Scientist: A phenylalanine at the end of a target helix is cupped by leucine, alanine, phenylalanine and methionine from our 67-residue minibinder. The target is a phage tail tube assembly chaperone from Jeotgalibaca porci, possibly just one domain of it.

The target sequence is: MADTIKISLQKELGIKKDFEIKTSNRNIMKVTEMQLKMAQAEDTEGKTGIEIMKMSLEAIKANVDFLTDIFKLNKEQVGRLEDMDTTETTILVNRVFMRLMGNTDEEVEAIFAEPVEDGEEVGKE

The starting binder is: VDKRLKVKVDRAKAFVLNKPMPPEIKIQIVLMLFFAFPEMARKLGSEESLAMVYEERDRLLEYFASQ

This is the structural model for those sequences.
């Protein structure tokens, strides 16, 4: 039996239960397929503005479809997901991806957390 | 360039550069993280930040592809 990771959607979707997601080959393949779709949507060379807008819509749909499938969301929960800000949805997809790849919630949070005020330096140069 | 966004980008760079994992996984992580950062730059309305994000992404991708 593949190991499971526990993911909370309380912050994003207001869902109080935790989700247990298997780190299975099937779920890794789903991540890879979604990533390919997003990479294809980033290929804007030679595209018109309308084509770029259609590709942006497809990227949003790919994110929603991926999250719906991974978490087995019902219609009400999908509705909440569709009401999320696009950036918040993309960050959630990143969190799921990184967790499935064996990274920790702490590592993900360390990247996306808001920097502290007043000159805190985080990067190295 | 927006400082808060730059901090997040620098954290992502440090993460993929320092954590031991296969180059193909690092490429996947860069692609995923750098779907979120351009959106943040666009919301800020900062063309300079957007340019920085894409430059950092392309440099990381080129580096790991050469591994």
């Amino acid at each position: 039996m593949a190991d499971t990771i526990k993911i909370s959607l309380q912050k994003e979707l207001g869902i109080k239960k935790d989700f247990e997601i298997k780190t299975s080959n099937r779920n890794i393949m789903k991540v890879t397929e979604m990533q390919l779709k997003m990479a294809q949507a980033e290929d804007t060379e030679g595209k018109t503005g309308i084509e770029i807008m259609k590709m942006s819509l497809e990227a949003i749909k790919a994110n929603v479809d991926f999250l719906t499938d991974i978490f087995k969301l019902n219609k009400e929960q999908v509705g909440r997901l569709e009401d999320m800000d696009t950036t918040e949805t993309t960050i959630l997809v990143n969190r799921v991806f990184m967790r499935l790849m064996g990274n920790t919630d702490e590592e993900v949070e360390a990247i996306f957390a808001e920097p502290v005020e007043d000159g805190e330096e985080v990067g190295k140069e | 360039v927006d400082k808060r966004l730059k901090v997040k980008v620098d954290r992502a760079k440090a993460f993929v550069l320092n954590k031991p994992m296969p180059p193909e996984i690092k490429i996947q992580i860069v692609l995923m993280l750098f779907f979120a950062f351009p959106e943040m730059a666009r919301k800020l309305g900062s063309e300079e930040s957007l340019a920085m994000v894409y430059e950092e992404r392309d440099r990381l991708l080129e580096y790991f592809a050469s591994q």

Colleague: That is target Phe112, which meets the binder's second helix. Every structure and every verdict on binding here comes from computed interface scores, with no experimental measurement behind it.

Scientist: Each mutant is compared with the parent sequence, the best binder so far. What about p.Phe15Met with p.Phe37Trp? In the binder's first helix, Phe15 rests on target Met98, Asn103, Glu107 and Ile111, while binder Phe37 touches target Phe112.

Colleague: Predicted binding is much weaker. The mutant has no reliable docked position, so its contacts cannot be read. Losing one ring or enlarging the other could spoil the fit, but this pair cannot separate the two.

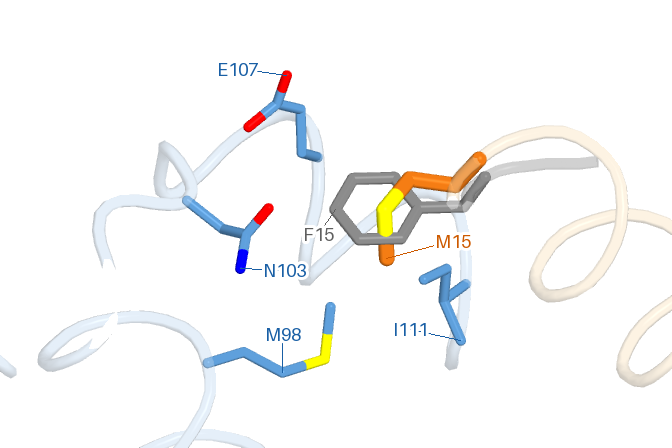
The p.Phe15Met site with target Met98, Asn103, Glu107 and Ile111; close-ups show the old side chain in gray, the new in orange and target residues in blue. Only one of the repeated predictions is pictured each time, with dashes for its possible hydrogen bonds; the description keeps to bonds found in a majority of the models.

Scientist: And p.Phe15Ile alone, replacing that same ring?

Colleague: It is expected to hurt. Binder Ile15 keeps target Glu107 and Ile111 but no longer reaches Met98 or Asn103, and binder Lys19 loses its hydrogen bond to target Asn103. Despite some new contacts nearby, a short, branched side chain probably covers this patch less well than a broad ring.

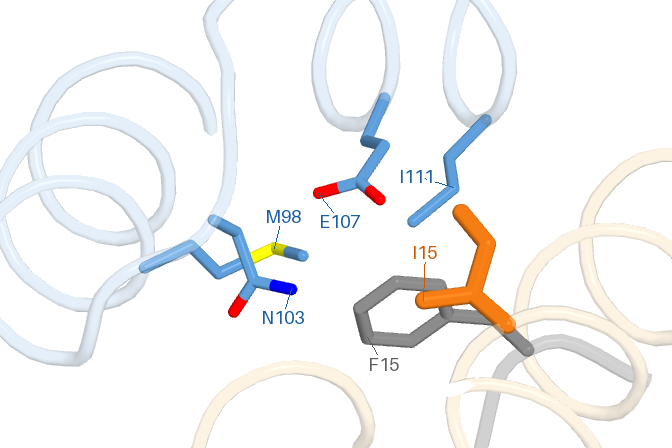
The p.Phe15Ile substitution with target Met98, Asn103, Glu107 and Ile111.

Scientist: In the binder's second helix, Glu39 lies against target Thr86 and Thr87. What does p.Glu39Asp do?

Colleague: The score is essentially level, so the parent sequence stays. The shorter aspartate only grazes target Thr86, Thr87 and Thr90, which suggests that close packing here contributes little.

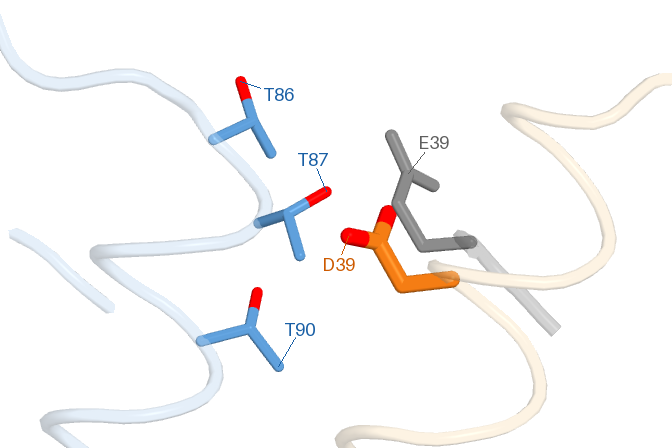
The p.Glu39Asp substitution with target Thr86, Thr87 and Thr90.

Scientist: Consider p.Arg11His with p.Lys43Asn. Binder Arg11 touches target Ile111 and hydrogen-bonds to the Ala113 backbone. Binder Lys43 makes a salt bridge with target Asp85 and a hydrogen bond with Thr87.

Colleague: That mutant is predicted to bind far worse, and no trustworthy complex emerges. Both substitutions replace a long, positive side chain with a shorter, largely neutral one. Lost reach or charge may matter, though neither position can be singled out.

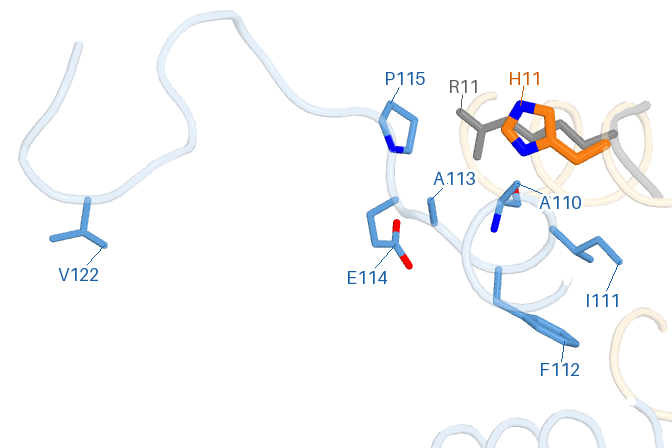
The p.Arg11His site with the target stretch from Ala110 to Pro115.

Scientist: On a binder loop, Lys19 hydrogen-bonds to target Asn103 and pairs with Glu107. How does p.Lys19Glu fare?

Colleague: It is inferior by the score. Both interactions disappear, and the new carboxylate sits close to target Glu107. Trading attraction for repulsion is the likely cost.

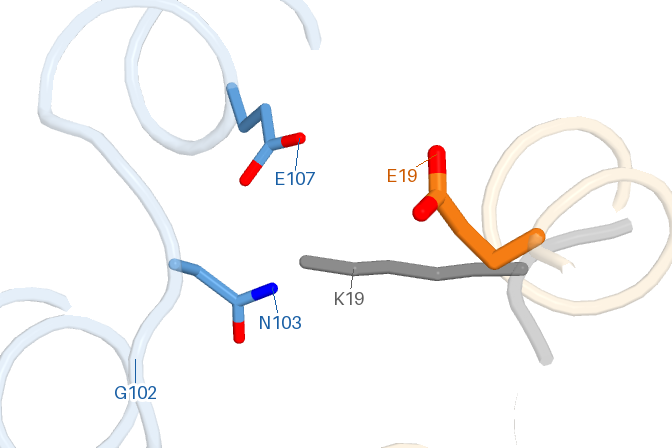
The p.Lys19Glu substitution with target Gly102, Asn103 and Glu107.

Scientist: What of p.Gln28His with p.Met32Ser? Binder Gln28 contacts target Gln35 and Phe97, and binder Met32 lies across target Met34, Gln35, Asn94 and Phe97.

Colleague: Predicted binding is about unchanged, and neither is kept. Both new side chains hydrogen-bond to target Gln35, with the histidine also touching Met101 and the serine Phe97. Those polar contacts may offset the methionine's lost packing.

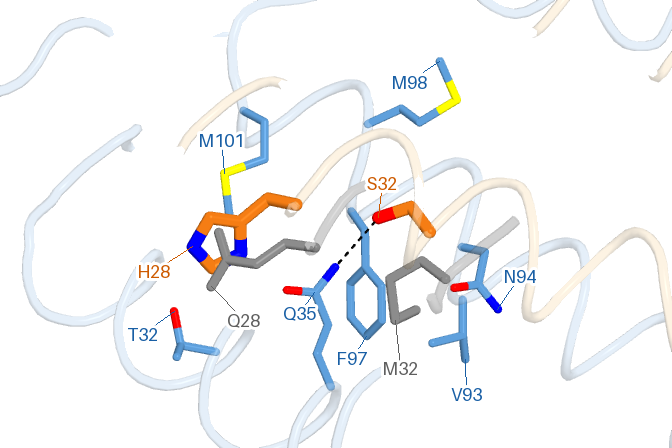
The p.Gln28His and p.Met32Ser substitutions with target Gln35, Asn94, Phe97 and Met101.

Scientist: Binder Phe35, in the second helix, leans on target Met38 and Glu42. What happens with p.Phe35Leu?

Colleague: It is predicted to bind better, and becomes the parent sequence. The leucine keeps target Met38. Elsewhere, binder Arg11 gains a salt bridge with target Glu121, and binder Ile29 reaches target Met98. A smaller hydrophobic side chain may let the helix settle more comfortably, though the contacts do not establish that.

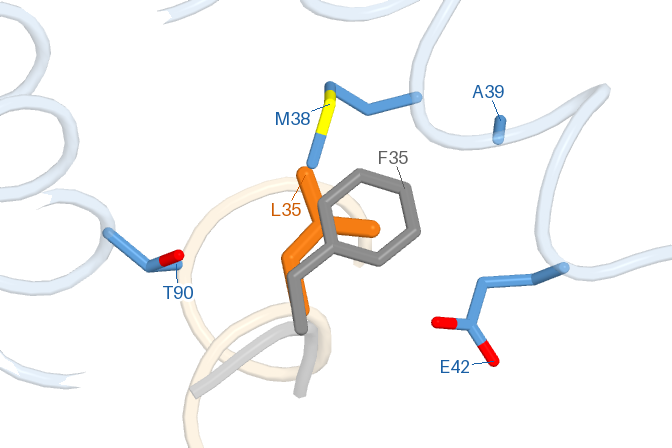
The p.Phe35Leu substitution with target Met38, Ala39, Glu42 and Thr90.

Scientist: Take p.Lys3Phe with p.Lys43Tyr. Binder Lys3 has no lasting target contact, while Lys43 engages target Asp85 and Thr87.

Colleague: Together they are expected to hurt badly. The binder docks differently, and neither ring finds a stable partner. Losing the salt bridge is a plausible cause, but the added phenylalanine could also contribute.

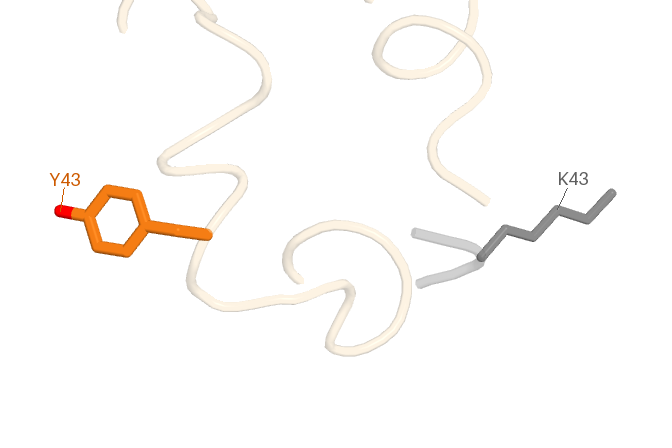
The p.Lys43Tyr site with the parent binder overlaid on the mutant's pose, and no target residue near enough to draw.

Scientist: How about p.Arg4Glu with p.Ile29Trp? Binder Arg4 pairs with target Glu114 and holds Pro115, and binder Ile29 sits on target Phe97 and Met98.

Colleague: The mutant is far inferior by the score. Binder Glu4 now faces the like charges of target Glu114 and Glu117. The tryptophan adds target Met101, but binder Met32 loses its contact with target Val93 and its backbone hydrogen bond to Asn94. Repulsion, crowding or both could be responsible.

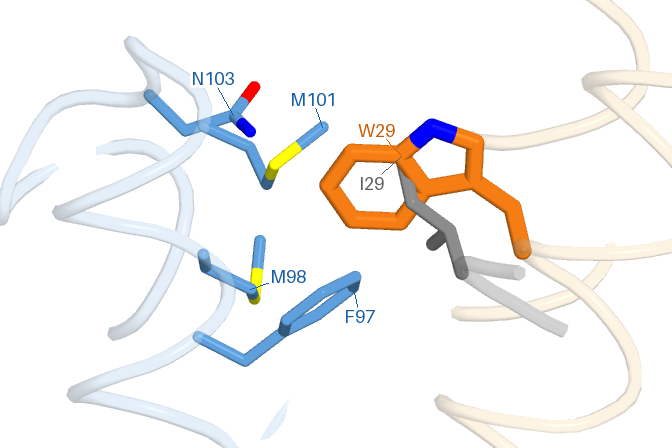
The p.Ile29Trp substitution with target Phe97, Met98, Met101 and Asn103.

Scientist: Binder Leu35 rests on target Met38. What does p.Leu35Tyr give?

Colleague: Weaker predicted binding. The tyrosine keeps target Met38 and adds Thr90, but binder Glu39 loses its hydrogen bond to that threonine, and binder Arg11 loses target Glu121. As with phenylalanine, a ring seems to suit this spot less well than leucine.

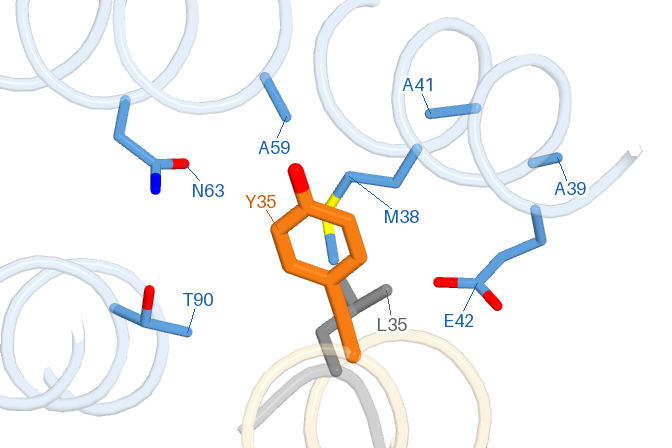
The p.Leu35Tyr substitution with target Met38, Glu42 and Thr90.

Scientist: And p.Phe37Trp by itself, where the binder's ring meets target Phe112?

Colleague: It is predicted to bind much worse. The tryptophan holds no consistent target contact, and binder Arg4 and Lys8 lose interactions with target Glu114. The larger ring probably cannot fit beside target Phe112. This could account for the earlier paired result, leaving the effect of p.Phe15Met unknown.

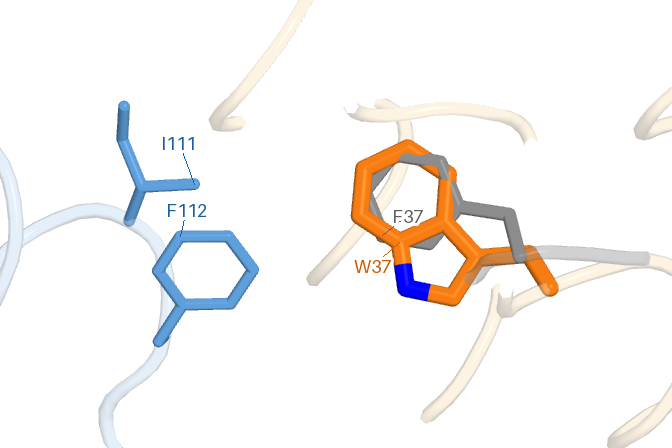
The p.Phe37Trp substitution with target Ile111 and Phe112.

Scientist: What about p.Val7Ala with p.Lys43Arg? Binder Val7 touches target Pro115, and binder Lys43 contacts target Asp85 and Thr87.

Colleague: Predicted binding is far weaker. The alanine still touches target Pro115 and the arginine still pairs with Asp85, but the Thr87 hydrogen bond goes. Binder Arg4 also loses its bond to the target Pro115 backbone, and binder Arg11 its bridge to target Glu121. Keeping the charge is not enough in this pair, though either substitution could be at fault.

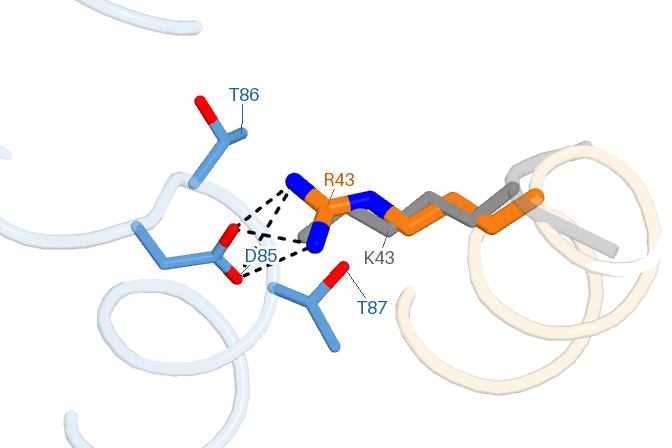
The p.Lys43Arg substitution with target Asp85, Thr86 and Thr87.

Scientist: Consider p.Gln28Arg with p.Glu39Gln. In the parent sequence, the Gln28 backbone hydrogen-bonds to target Gln35, and binder Glu39 hydrogen-bonds to target Thr90.

Colleague: The pair is superior by the score, and both enter the parent sequence. Binder Arg28 keeps the backbone bond, adds hydrogen bonds to target Thr32 and Gln35, and lies against Phe97. Binder Gln39 retains target Thr90, while binder Arg11 gives up target Glu121. Arginine's reach may help, as may removing a negative charge near an acidic target, so neither gets sole credit.

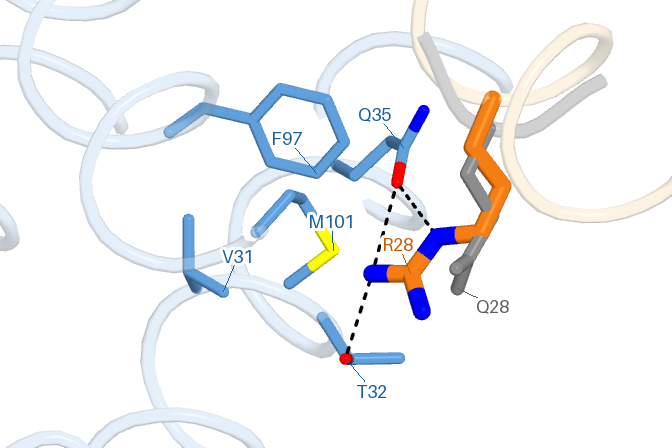
The p.Gln28Arg substitution with target Thr32, Gln35 and Phe97.

Scientist: What follows from p.Ala14Asp with p.Leu35Tyr? Binder Ala14 makes no regular target contact, and Leu35 now touches target Met38 and Glu42.

Colleague: They are expected to hurt. The aspartate finds no partner, and the tyrosine adds target Thr90. Binder Lys19, Arg28 and Met32 lose contacts with target Asn103, Thr32 and Met34, respectively. The ring may be nudging the helix, although the aspartate is not ruled out.

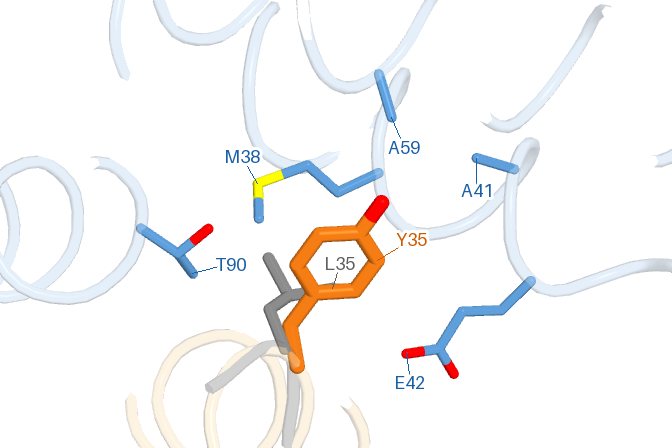
The p.Leu35Tyr substitution with target Met38, Ala41, Glu42 and Thr90.

Scientist: Suppose p.Leu35Tyr, at that same Met38 and Glu42 patch of the target, comes with p.Glu48Ala, at a third-helix position with no persistent target contact?

Colleague: That mutant is predicted to bind worse. The alanine stays out of contact and the tyrosine reaches target Thr90. Binder Arg28 and Met32 shed the same contacts as before, and binder Ile29 leaves target Phe97. The recurring pattern points toward the tyrosine.

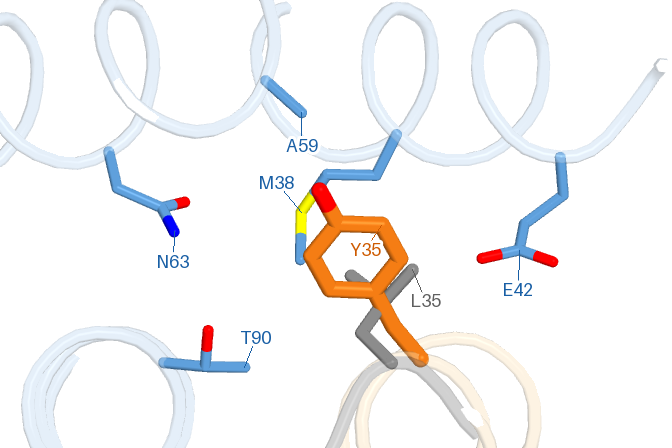
The p.Leu35Tyr substitution with target Met38, Glu42, Asn63 and Thr90.

Scientist: What does p.Leu35Tyr do alone in this parent sequence?

Colleague: It is inferior by the score, so the tyrosine needs no companion to incur a cost. It touches target Met38, Glu42 and Thr90, but binder Ile25, Arg28 and Met32 slip from target Met101, Thr32 and Met34. Extra local contact apparently comes at the expense of fit along the helix.

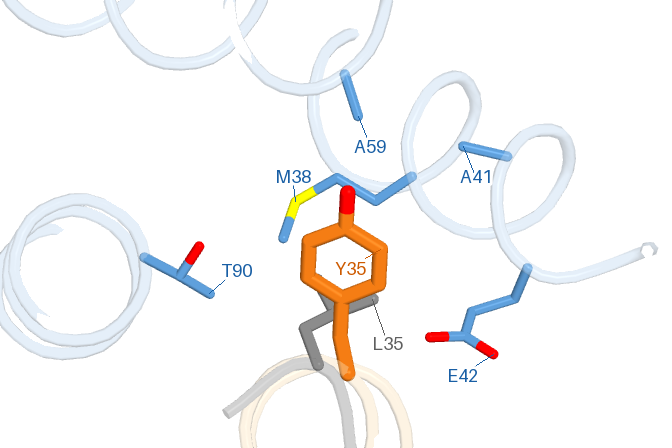
The p.Leu35Tyr substitution with target Met38, Glu42, Ala59 and Thr90.

Scientist: Early in the binder's second helix, Ile25 touches target Met101. What about p.Ile25Thr?

Colleague: Predicted binding hardly moves, and the isoleucine stays. The smaller, more polar threonine loses that contact, while binder Ile29 picks up target Met98. The Met101 contact appears dispensable or easily compensated.

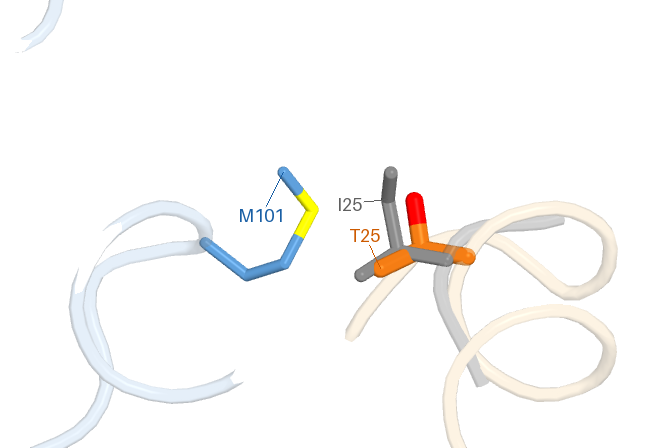
The p.Ile25Thr substitution with target Met101.

Scientist: And p.Met21Ile, where the binder's loop just brushes target Asn103?

Colleague: It is expected to make no real difference, and is not kept. The isoleucine has no sustained target contact, and packing nearby shifts a little. So marginal a contact probably has little to lose.

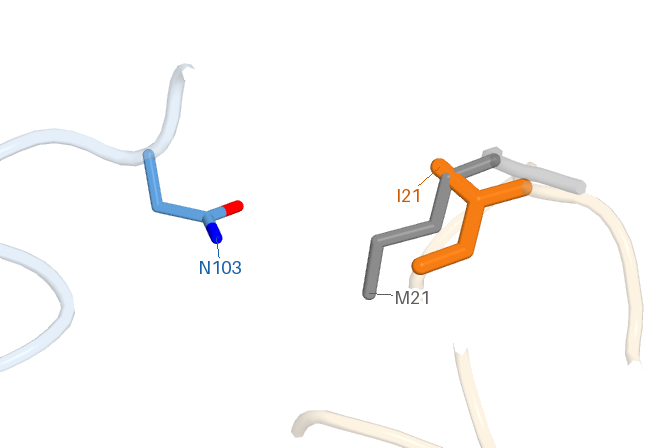
The p.Met21Ile substitution with target Asn103.

Scientist: How does p.Leu35Tyr fare with p.Arg59Glu? Binder Leu35 lies on target Met38 and Glu42, while third-helix Arg59 has no steady partner on the target.

Colleague: Predicted binding is weaker. The glutamate makes no contact either, and the tyrosine again adds target Thr90 as binder Ile25, Arg28 and Ile29 lose packing. This resembles tyrosine alone, so the charge reversal need not be the cause.

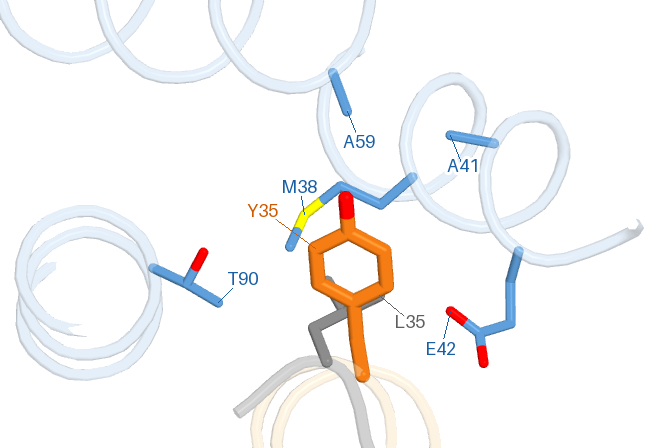
The p.Leu35Tyr substitution with target Met38, Ala41, Glu42, Ala59 and Thr90.

Scientist: Which design comes out best overall?

Colleague: The one carrying p.Gln28Arg, p.Phe35Leu and p.Glu39Gln. It is predicted to bind far better than the start, with a confidently modelled interface.

Its sequence is: VDKRLKVKVDRAKAFVLNKPMPPEIKIRIVLMLFLAFPQMARKLGSEESLAMVYEERDRLLEYFASQ

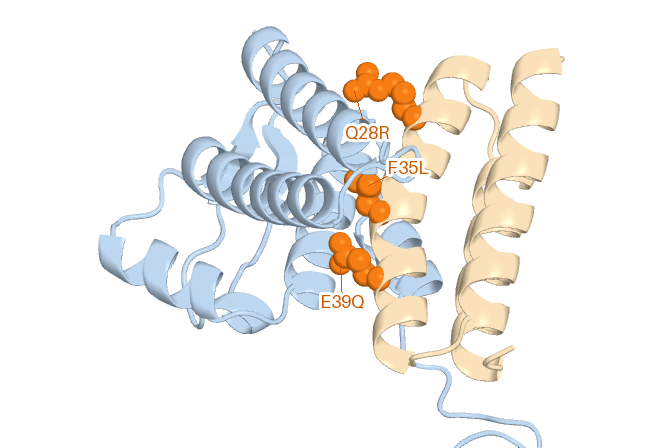
The whole final complex, with the target in pale blue, the binder in pale orange and side chains that differ from the start as orange spheres.

Scientist: So what does this target want from a binder?

Colleague: The predictions favor a closely fitted hydrophobic center. Binder Phe15 covers target Met98 and Ile111, Phe37 meets target Phe112, and Leu35 rests on target Met38. Binder Leu33, Ala36 and Met40 complete the packing around target Phe112, though no mutant tests them.

Around that center, the models favor positive side chains facing the target's acids: binder Lys19 at Glu107 and, less certainly, binder Arg4 at Glu114 and binder Lys43 at Asp85. Binder Arg28 and Gln39 are favored as a pair, offering hydrogen bonds to target Thr32, Gln35 and Thr90. Binder positions 21 and 25 look more forgiving.

The predictions argue against isoleucine at binder position 15, tryptophan at 37, phenylalanine or tyrosine at 35, and a negative charge facing target Glu107. A larger side chain that touches more of the target can still fit it less well.